An arginine on a loop of the target, a cupin domain-containing protein from Haloarcula, stood out at this site. It shared the surface with nonpolar strand residues and with loops bearing histidines and a glutamate.

Target sequence: MNVVADDSFEEVEVEPGVYLAQLAGGEEMSIQHLRMEPDALIPEHSHHHEQVGFVYQGEQTFVLEDGEAVTVGPGGSYQLASHEVHEVENRGDEELLAVDIFSPPRTNPDWME

The starting design, a helical minibinder of 82 residues: SRIERLREKRLKGVEFQITSLKINGQEENAELAEEAVEVYKKYEGDREKAKEIIEEMMREAEEKGRSDLFYLLEDLYRILEL

Computed backbone of the complex, before any changes:
Amino acid sequence: MNVVADDSFEEVEVEPGVYLAQLAGGEEMSIQHLRMEPDALIPEHSHHHEQVGFVYQGEQTFVLEDGEAVTVGPGGSYQLASHEVHEVENRGDEELLAVDIFSPPRTNPDWME
Amino acid sequence: SRIERLREKRLKGVEFQITSLKINGQEENAELAEEAVEVYKKYEGDREKAKEIIEEMMREAEEKGRSDLFYLLEDLYRILEL
Repeated sequence: MNVVADDSFEEVEVEPGVYLAQLAGGEEMSIQHLRMEPDALIPEHSHHHEQVGFVYQGEQTFVLEDGEAVTVGPGGSYQLASHEVHEVENRGDEELLAVDIFSPPRTNPDWME
Repeated sequence: SRIERLREKRLKGVEFQITSLKINGQEENAELAEEAVEVYKKYEGDREKAKEIIEEMMREAEEKGRSDLFYLLEDLYRILEL
């Protein structure tokens, strides 16, 4: 059993106004905290990890490869398939707070041995 | 040009993912991915040479089971194919 308390996780600013924190992780999945200031953007990217997430404050806007934009508000959840291309924006006027869960986990090395 | 802007956009995504490797404690994978980005930049005028080198790095990553690195290198390789 592993615990990361809400007062012990450390944020890293990874893009202007975008803060990520490693939270708990295990053998099959990991969870990450996301905080985005208004107008902040995570560049278009993809990863082989399937991702599910939950917004608990503000609004998270996903821009998909075809240009479709999907906005998720507080209490909303989302799923991104393995390799699904996405950009993330906070188009709202308050901070976005969300958690993202990845499988396979992002915090475990995937090296042989 | 439109293609150059797309390349720049996709490279920003690769660089974001390198930062993600670092914060998730994958320092060696991040260093190897940074080396691949340096190859991309060094051979900007010779994309076929860059593709050759990065493809070899992908083969090594796959052989060593470095899945997070492999897929990030594949993204960079796809930028060279634009």

All the structures and verdicts on binding here came from computation, with nothing measured in a lab.

## Round 1: Phe16→Leu

With Phe16→Leu in the binder's first helix, the modelled interface deteriorated. The ring had rested against target Val14, Leu20, Ile42, Pro43 and His45. The binder shifted, leaving leucine against target Glu44, His45 and Val85, which suggested that the smaller side chain could not span the original patch. Phenylalanine stayed.

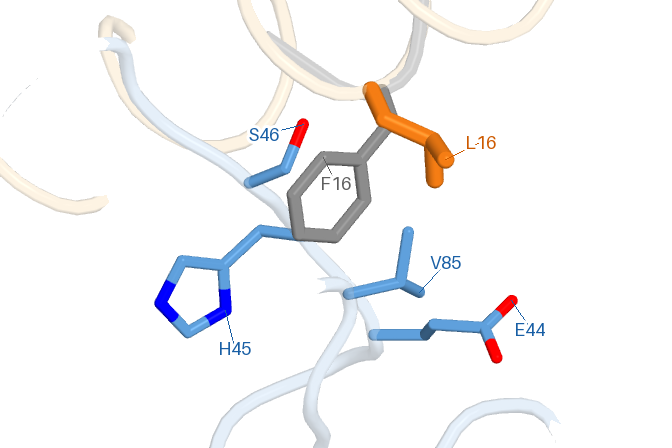
Phe16→Leu near target Glu44, His45, Ser46 and Val85, with the old binder laid onto the new pose, the old side chain gray, the new one orange and target residues blue. These views use one predicted model apiece and draw its polar contacts as dashes; the description keeps to bonds found in a majority of the models.

## Round 2: Gln26→Lys

Gln26→Lys, in the loop after that helix, left the modelled interface about level. Lysine preserved the hydrogen bond to the backbone of target Arg106, added another to Asn108 and formed a salt bridge with Glu113. However, binder Glu28 came near the like-charged target Asp110, perhaps offsetting the gains. The change was dropped.

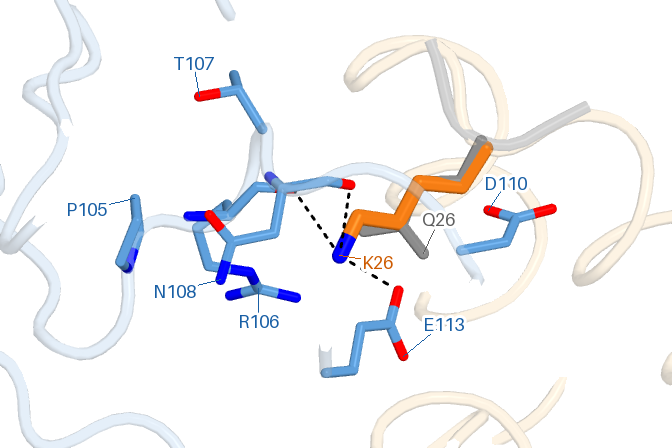
Gln26→Lys with target Arg106, Asn108, Asp110 and Glu113.

## Round 3: Ile23→Gln

The modelled interface deteriorated sharply after Ile23→Gln in the first helix. Isoleucine had covered target Val12, Val14 and Leu20, whereas the glutamine variant could not be placed reliably and was discarded. A polar amide probably suited these hydrocarbon side chains poorly, since they offered it no hydrogen bonds.

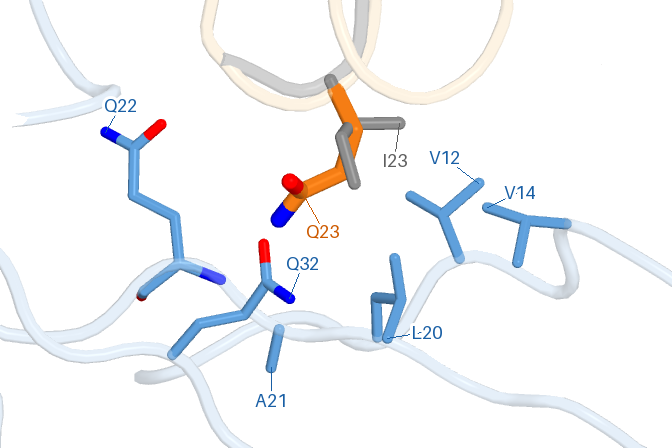
Ile23→Gln beside target Val12, Val14 and Leu20.

## Round 4: Arg66→Pro

Arg66→Pro altered the loop before the binder's fourth helix, and the modelled interface deteriorated. Arginine had only grazed target Asp110 and Trp111, and proline made no lasting contact. Binder Asn24 and Gln26 lost their hold on target Thr107 and Arg106, so proline's rigid backbone may have acted indirectly. Arginine was retained.

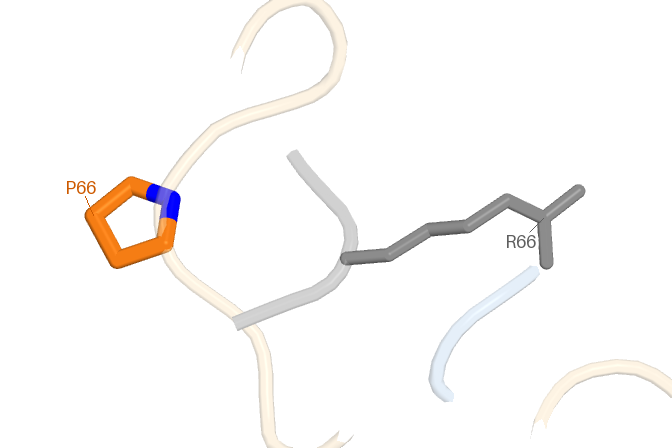
Arg66→Pro, with the old binder laid onto the new pose and no target residue near enough to draw.

## Round 5: Gly13→Ser

Gly13→Ser in the first helix caused a large deterioration of the modelled interface. Glycine had lightly brushed target Pro43, Glu44 and His45, and with serine no dependable arrangement emerged. The helix may have passed too close to that loop to fit even a small side chain, and glycine remained.

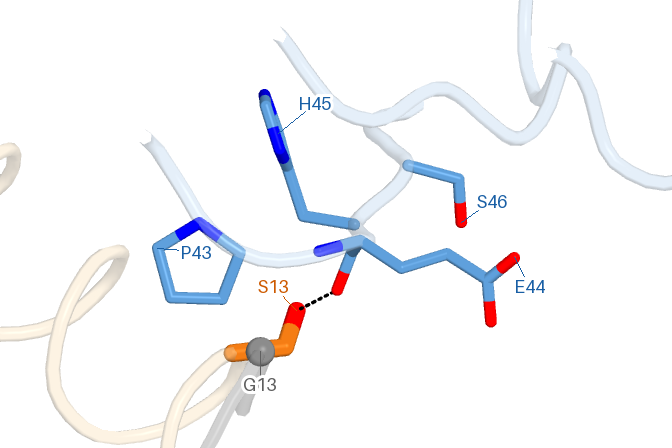
Gly13→Ser alongside target Pro43, Glu44, His45 and Ser46.

## Round 6: Arg10→Phe

One turn earlier came Arg10→Phe, under which the modelled interface deteriorated. Arginine's salt bridges to target Glu44 and Glu65 gave way to a glancing contact with Glu44. A neutral ring could not pair with those acids, a likely reason for the setback, and the starting design stood.

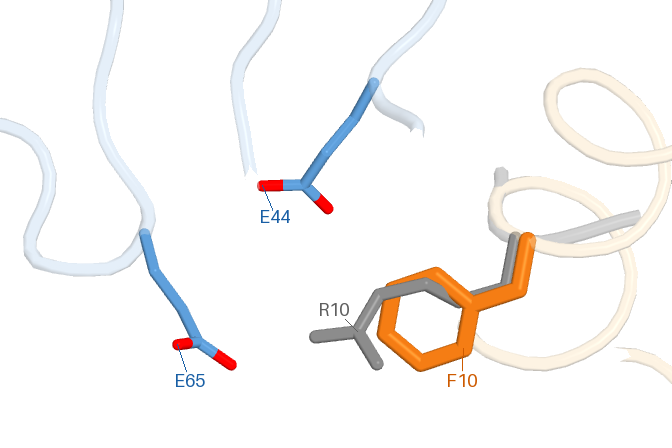
Arg10→Phe with target Glu44 and Glu65.

## Round 7: Ser20→Gln

Ser20→Gln in the first helix improved the modelled interface. Serine had scarcely reached target Leu20 and Arg106, while glutamine hydrogen-bonded to target Gln32 and lay against Arg106, so its extra length apparently paid off. Binder Asn24 and Gly25 also gained hydrogen bonds to target Asn108, although binder Phe16 slipped off target Val14. This became the working design.

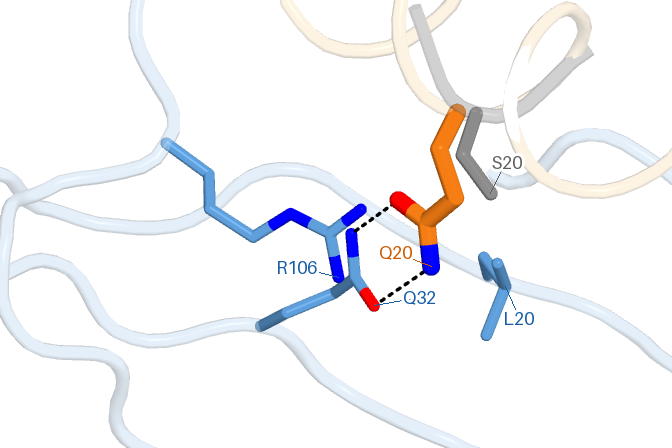
Ser20→Gln among target Leu20, Gln32 and Arg106.

## Round 8: Gly25→Val

The modelled interface held steady with Gly25→Val, in the loop following the first helix. Valine kept the backbone hydrogen bond to target Asn108 and added packing against it. That bond needed no side chain, and the packing seemed to add little, so the working design kept glycine.

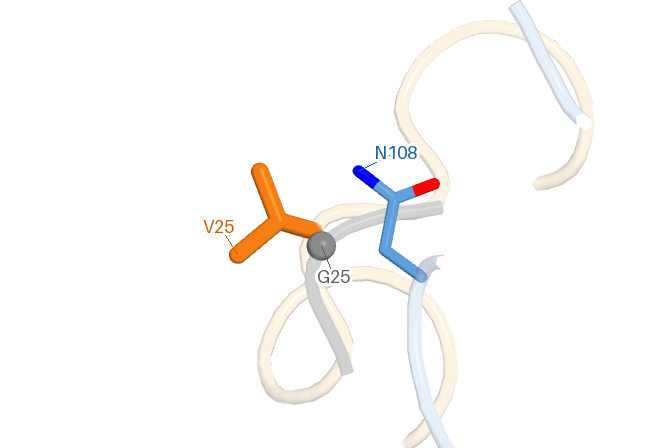
Gly25→Val next to target Asn108.

## Round 9: Phe16→His, Thr19→Asn, Gln20→Asp

Phe16→His, Thr19→Asn and Gln20→Asp went into the first helix together, and the modelled interface deteriorated. Each retained its predecessor's contacts. Histidine added a hydrogen bond to target Glu15, asparagine one to the backbone of target Val14, and aspartate a salt bridge to target Arg106. Elsewhere, hydrogen bonds to target Ser46, Thr107 and Asn108 disappeared. Those losses may have outweighed the gains, but no single change could be blamed, and none was kept.

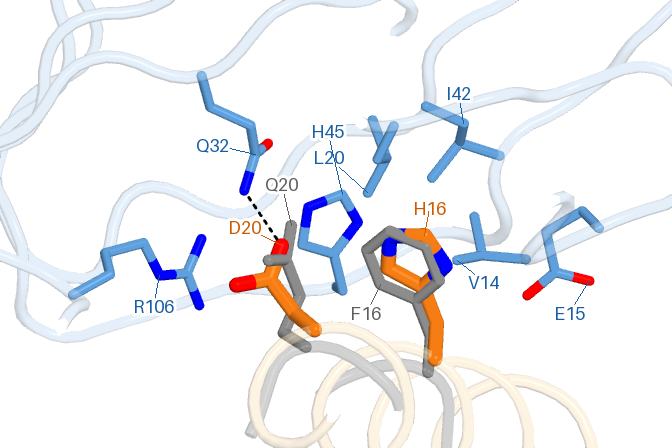
Phe16→His and Gln20→Asp with target Val14, Glu15, Gln32 and Arg106.

## Round 10: Gln20→Arg, Gln26→Arg, Asp75→Arg

Combining Gln20→Arg, Gln26→Arg and the fourth-helix change Asp75→Arg made the modelled interface deteriorate greatly. The binder sat differently: its Arg20 abandoned target Gln32 and Arg106 for the backbone of Trp111, and its Arg26 lost touch with target Thr107 and Pro109. Binder Arg75 paired with target Glu15, where aspartate had merely skimmed Ser46. Repulsion from target Arg106 may have contributed, though the effects could not be separated. The set was rejected.

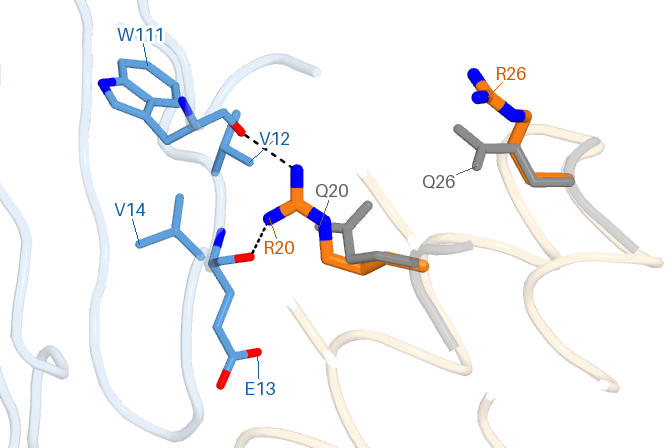
Gln20→Arg and Gln26→Arg with target Val12, Glu13, Val14 and Trp111, the old binder laid onto the new pose.

## Round 11: Asn29→Ile

After Asn29→Ile in the second helix, the modelled interface deteriorated. Neither side chain touched the target consistently, and binder Phe16 even regained target Val14, so the contacts did not explain the result. Asparagine stayed.

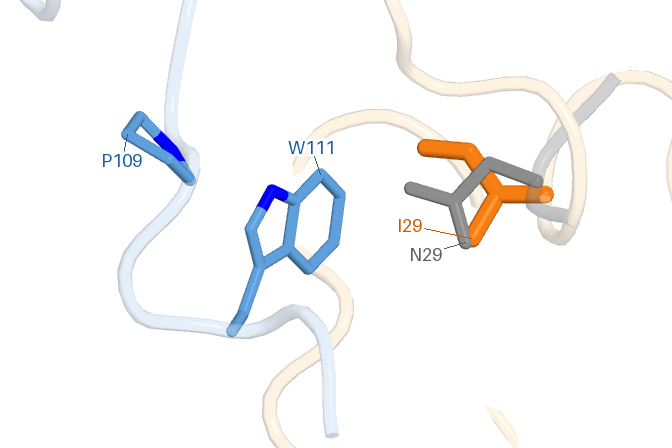
Asn29→Ile with target Pro109 and Trp111.

## Round 12: Phe16→Ser

Phe16→Ser brought a steep deterioration in the modelled interface and was set aside. In the working design the ring lay on target Ile42, Pro43 and His45, but with serine the binder found no convincing position. Together with the leucine result, this pointed to a need for a broad nonpolar side chain here.

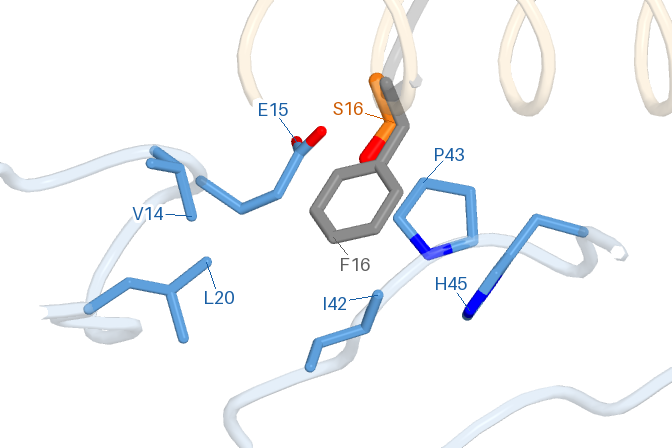
Phe16→Ser amid target Val14, Leu20, Ile42, Pro43 and His45.

## Round 13: Asn24→Ala

Asn24→Ala trimmed the end of the first helix, and the modelled interface improved. Alanine gave up packing against target Arg106 but kept the Thr107 contact and the backbone hydrogen bond with Asn108. Binder Phe16 traded target Pro43 for Val14, and binder Gln26 settled against target Asn108. A small, helix-friendly residue may have eased the fit, and it joined the working design.

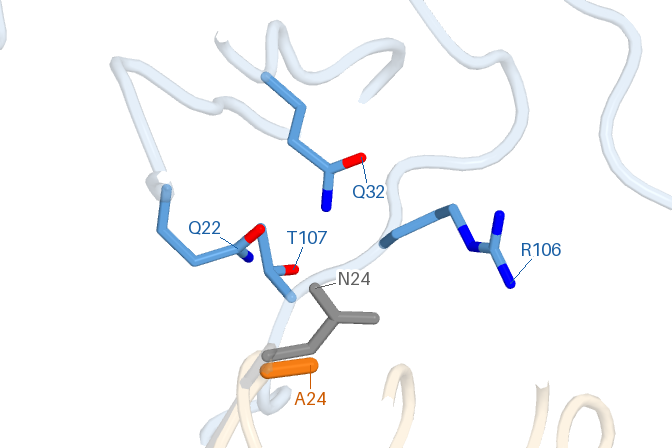
Asn24→Ala near target Gln22, Gln32, Arg106 and Thr107.

## Round 14: Gln20→Asp

When Gln20→Asp was made alone, the modelled interface deteriorated severely. Aspartate still hydrogen-bonded to target Gln32 and added a salt bridge with Arg106, yet binder Ala24 and Gly25 lost their hydrogen bonds to target Asn108. The shorter side chain may have pulled this region out of place, or its charge may have been costly to bury. Glutamine was kept.

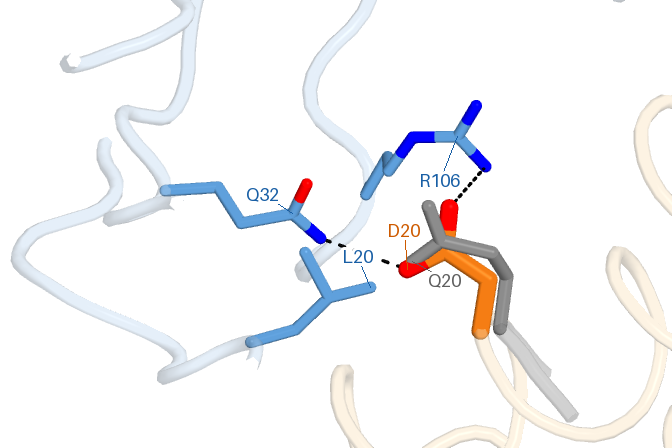
Gln20→Asp among target Leu20, Gln32 and Arg106.

## Round 15: Thr19→Ala, Ile23→Val, Glu60→Asp

The modelled interface improved with Thr19→Ala and Ile23→Val in the first helix plus Glu60→Asp in the third. Alanine touched target Val14 as threonine had, while valine kept target Val12 and Leu20 and added Ala21 and Gln22. Binder position 60 had no stable contact before or after. Binder Ala24 moved from target Thr107 and Asn108 to Arg106, and binder Arg10 lost its salt bridge to target Glu65. Smaller side chains perhaps let the helix nestle closer to the strands, but no change was tested alone. All three were carried forward.

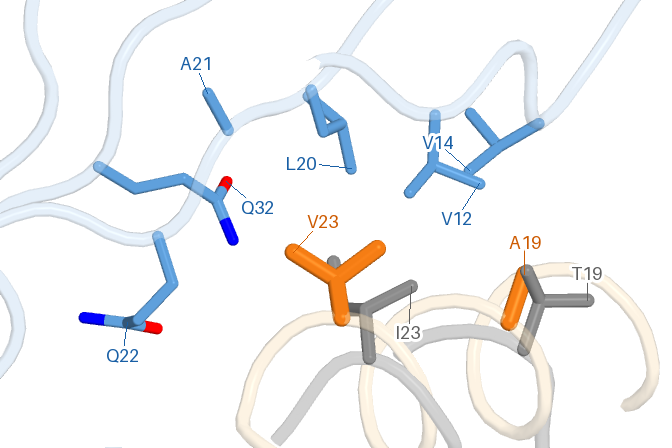
Ile23→Val and Thr19→Ala with target Val12, Val14, Leu20, Ala21 and Gln22.

## Round 16: Gln17→Asn

Gln17→Asn shortened a first-helix side chain and improved the modelled interface. Glutamine had by then been leaning on target His47. Asparagine instead hydrogen-bonded to the backbone of target Ser46, as glutamine had in the starting design. The shorter amide probably matched the gap better, and it was adopted.

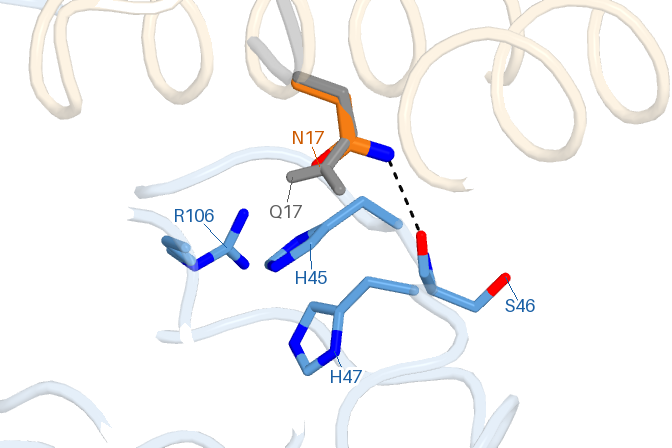
Gln17→Asn beside target His45, Ser46, His47 and Arg106.

## The resulting design

The best design carried Gln17→Asn, Thr19→Ala, Ser20→Gln, Ile23→Val, Asn24→Ala and Glu60→Asp. Its modelled interface was confidently predicted and much improved over the start.

Final sequence: SRIERLREKRLKGVEFNIAQLKVAGQEENAELAEEAVEVYKKYEGDREKAKEIIEEMMRDAEEKGRSDLFYLLEDLYRILEL

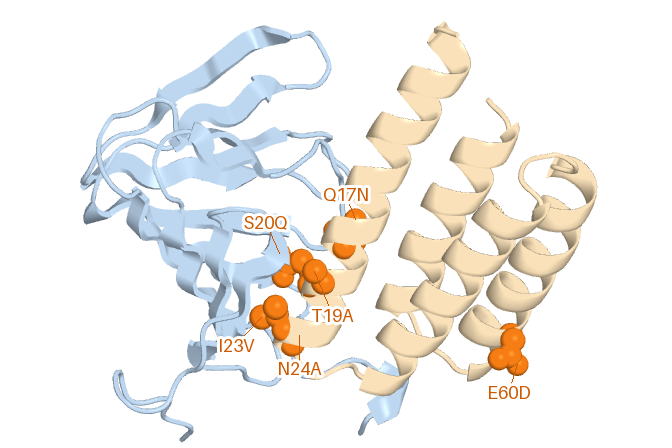
The whole final complex, with the target pale blue, the binder pale orange and side chains that differ from the start as orange spheres.

The predictions favored an interface carried by the binder's first helix, with aromatic Phe16 on the patch around target Ile42 and nonpolar Val23 on the strands. They preferred neutral amides of suitable length, Asn17 for the backbone of target Ser46 and Gln20 for target Gln32 and Arg106. Small residues suited binder positions 13 and 24, alanine was accommodated at 19, and arginine did better than phenylalanine at 10. Binder Lys9 paired with target Glu44, and binder Asp68 and Tyr71 met the histidines around target His48, though these were never varied.

The changes to avoid, by the same predictions, were a smaller residue at binder position 16, a polar one at 23, added bulk at 13, isoleucine at 29, proline at 66 and aspartate at 20, despite its salt bridge to the target's arginine.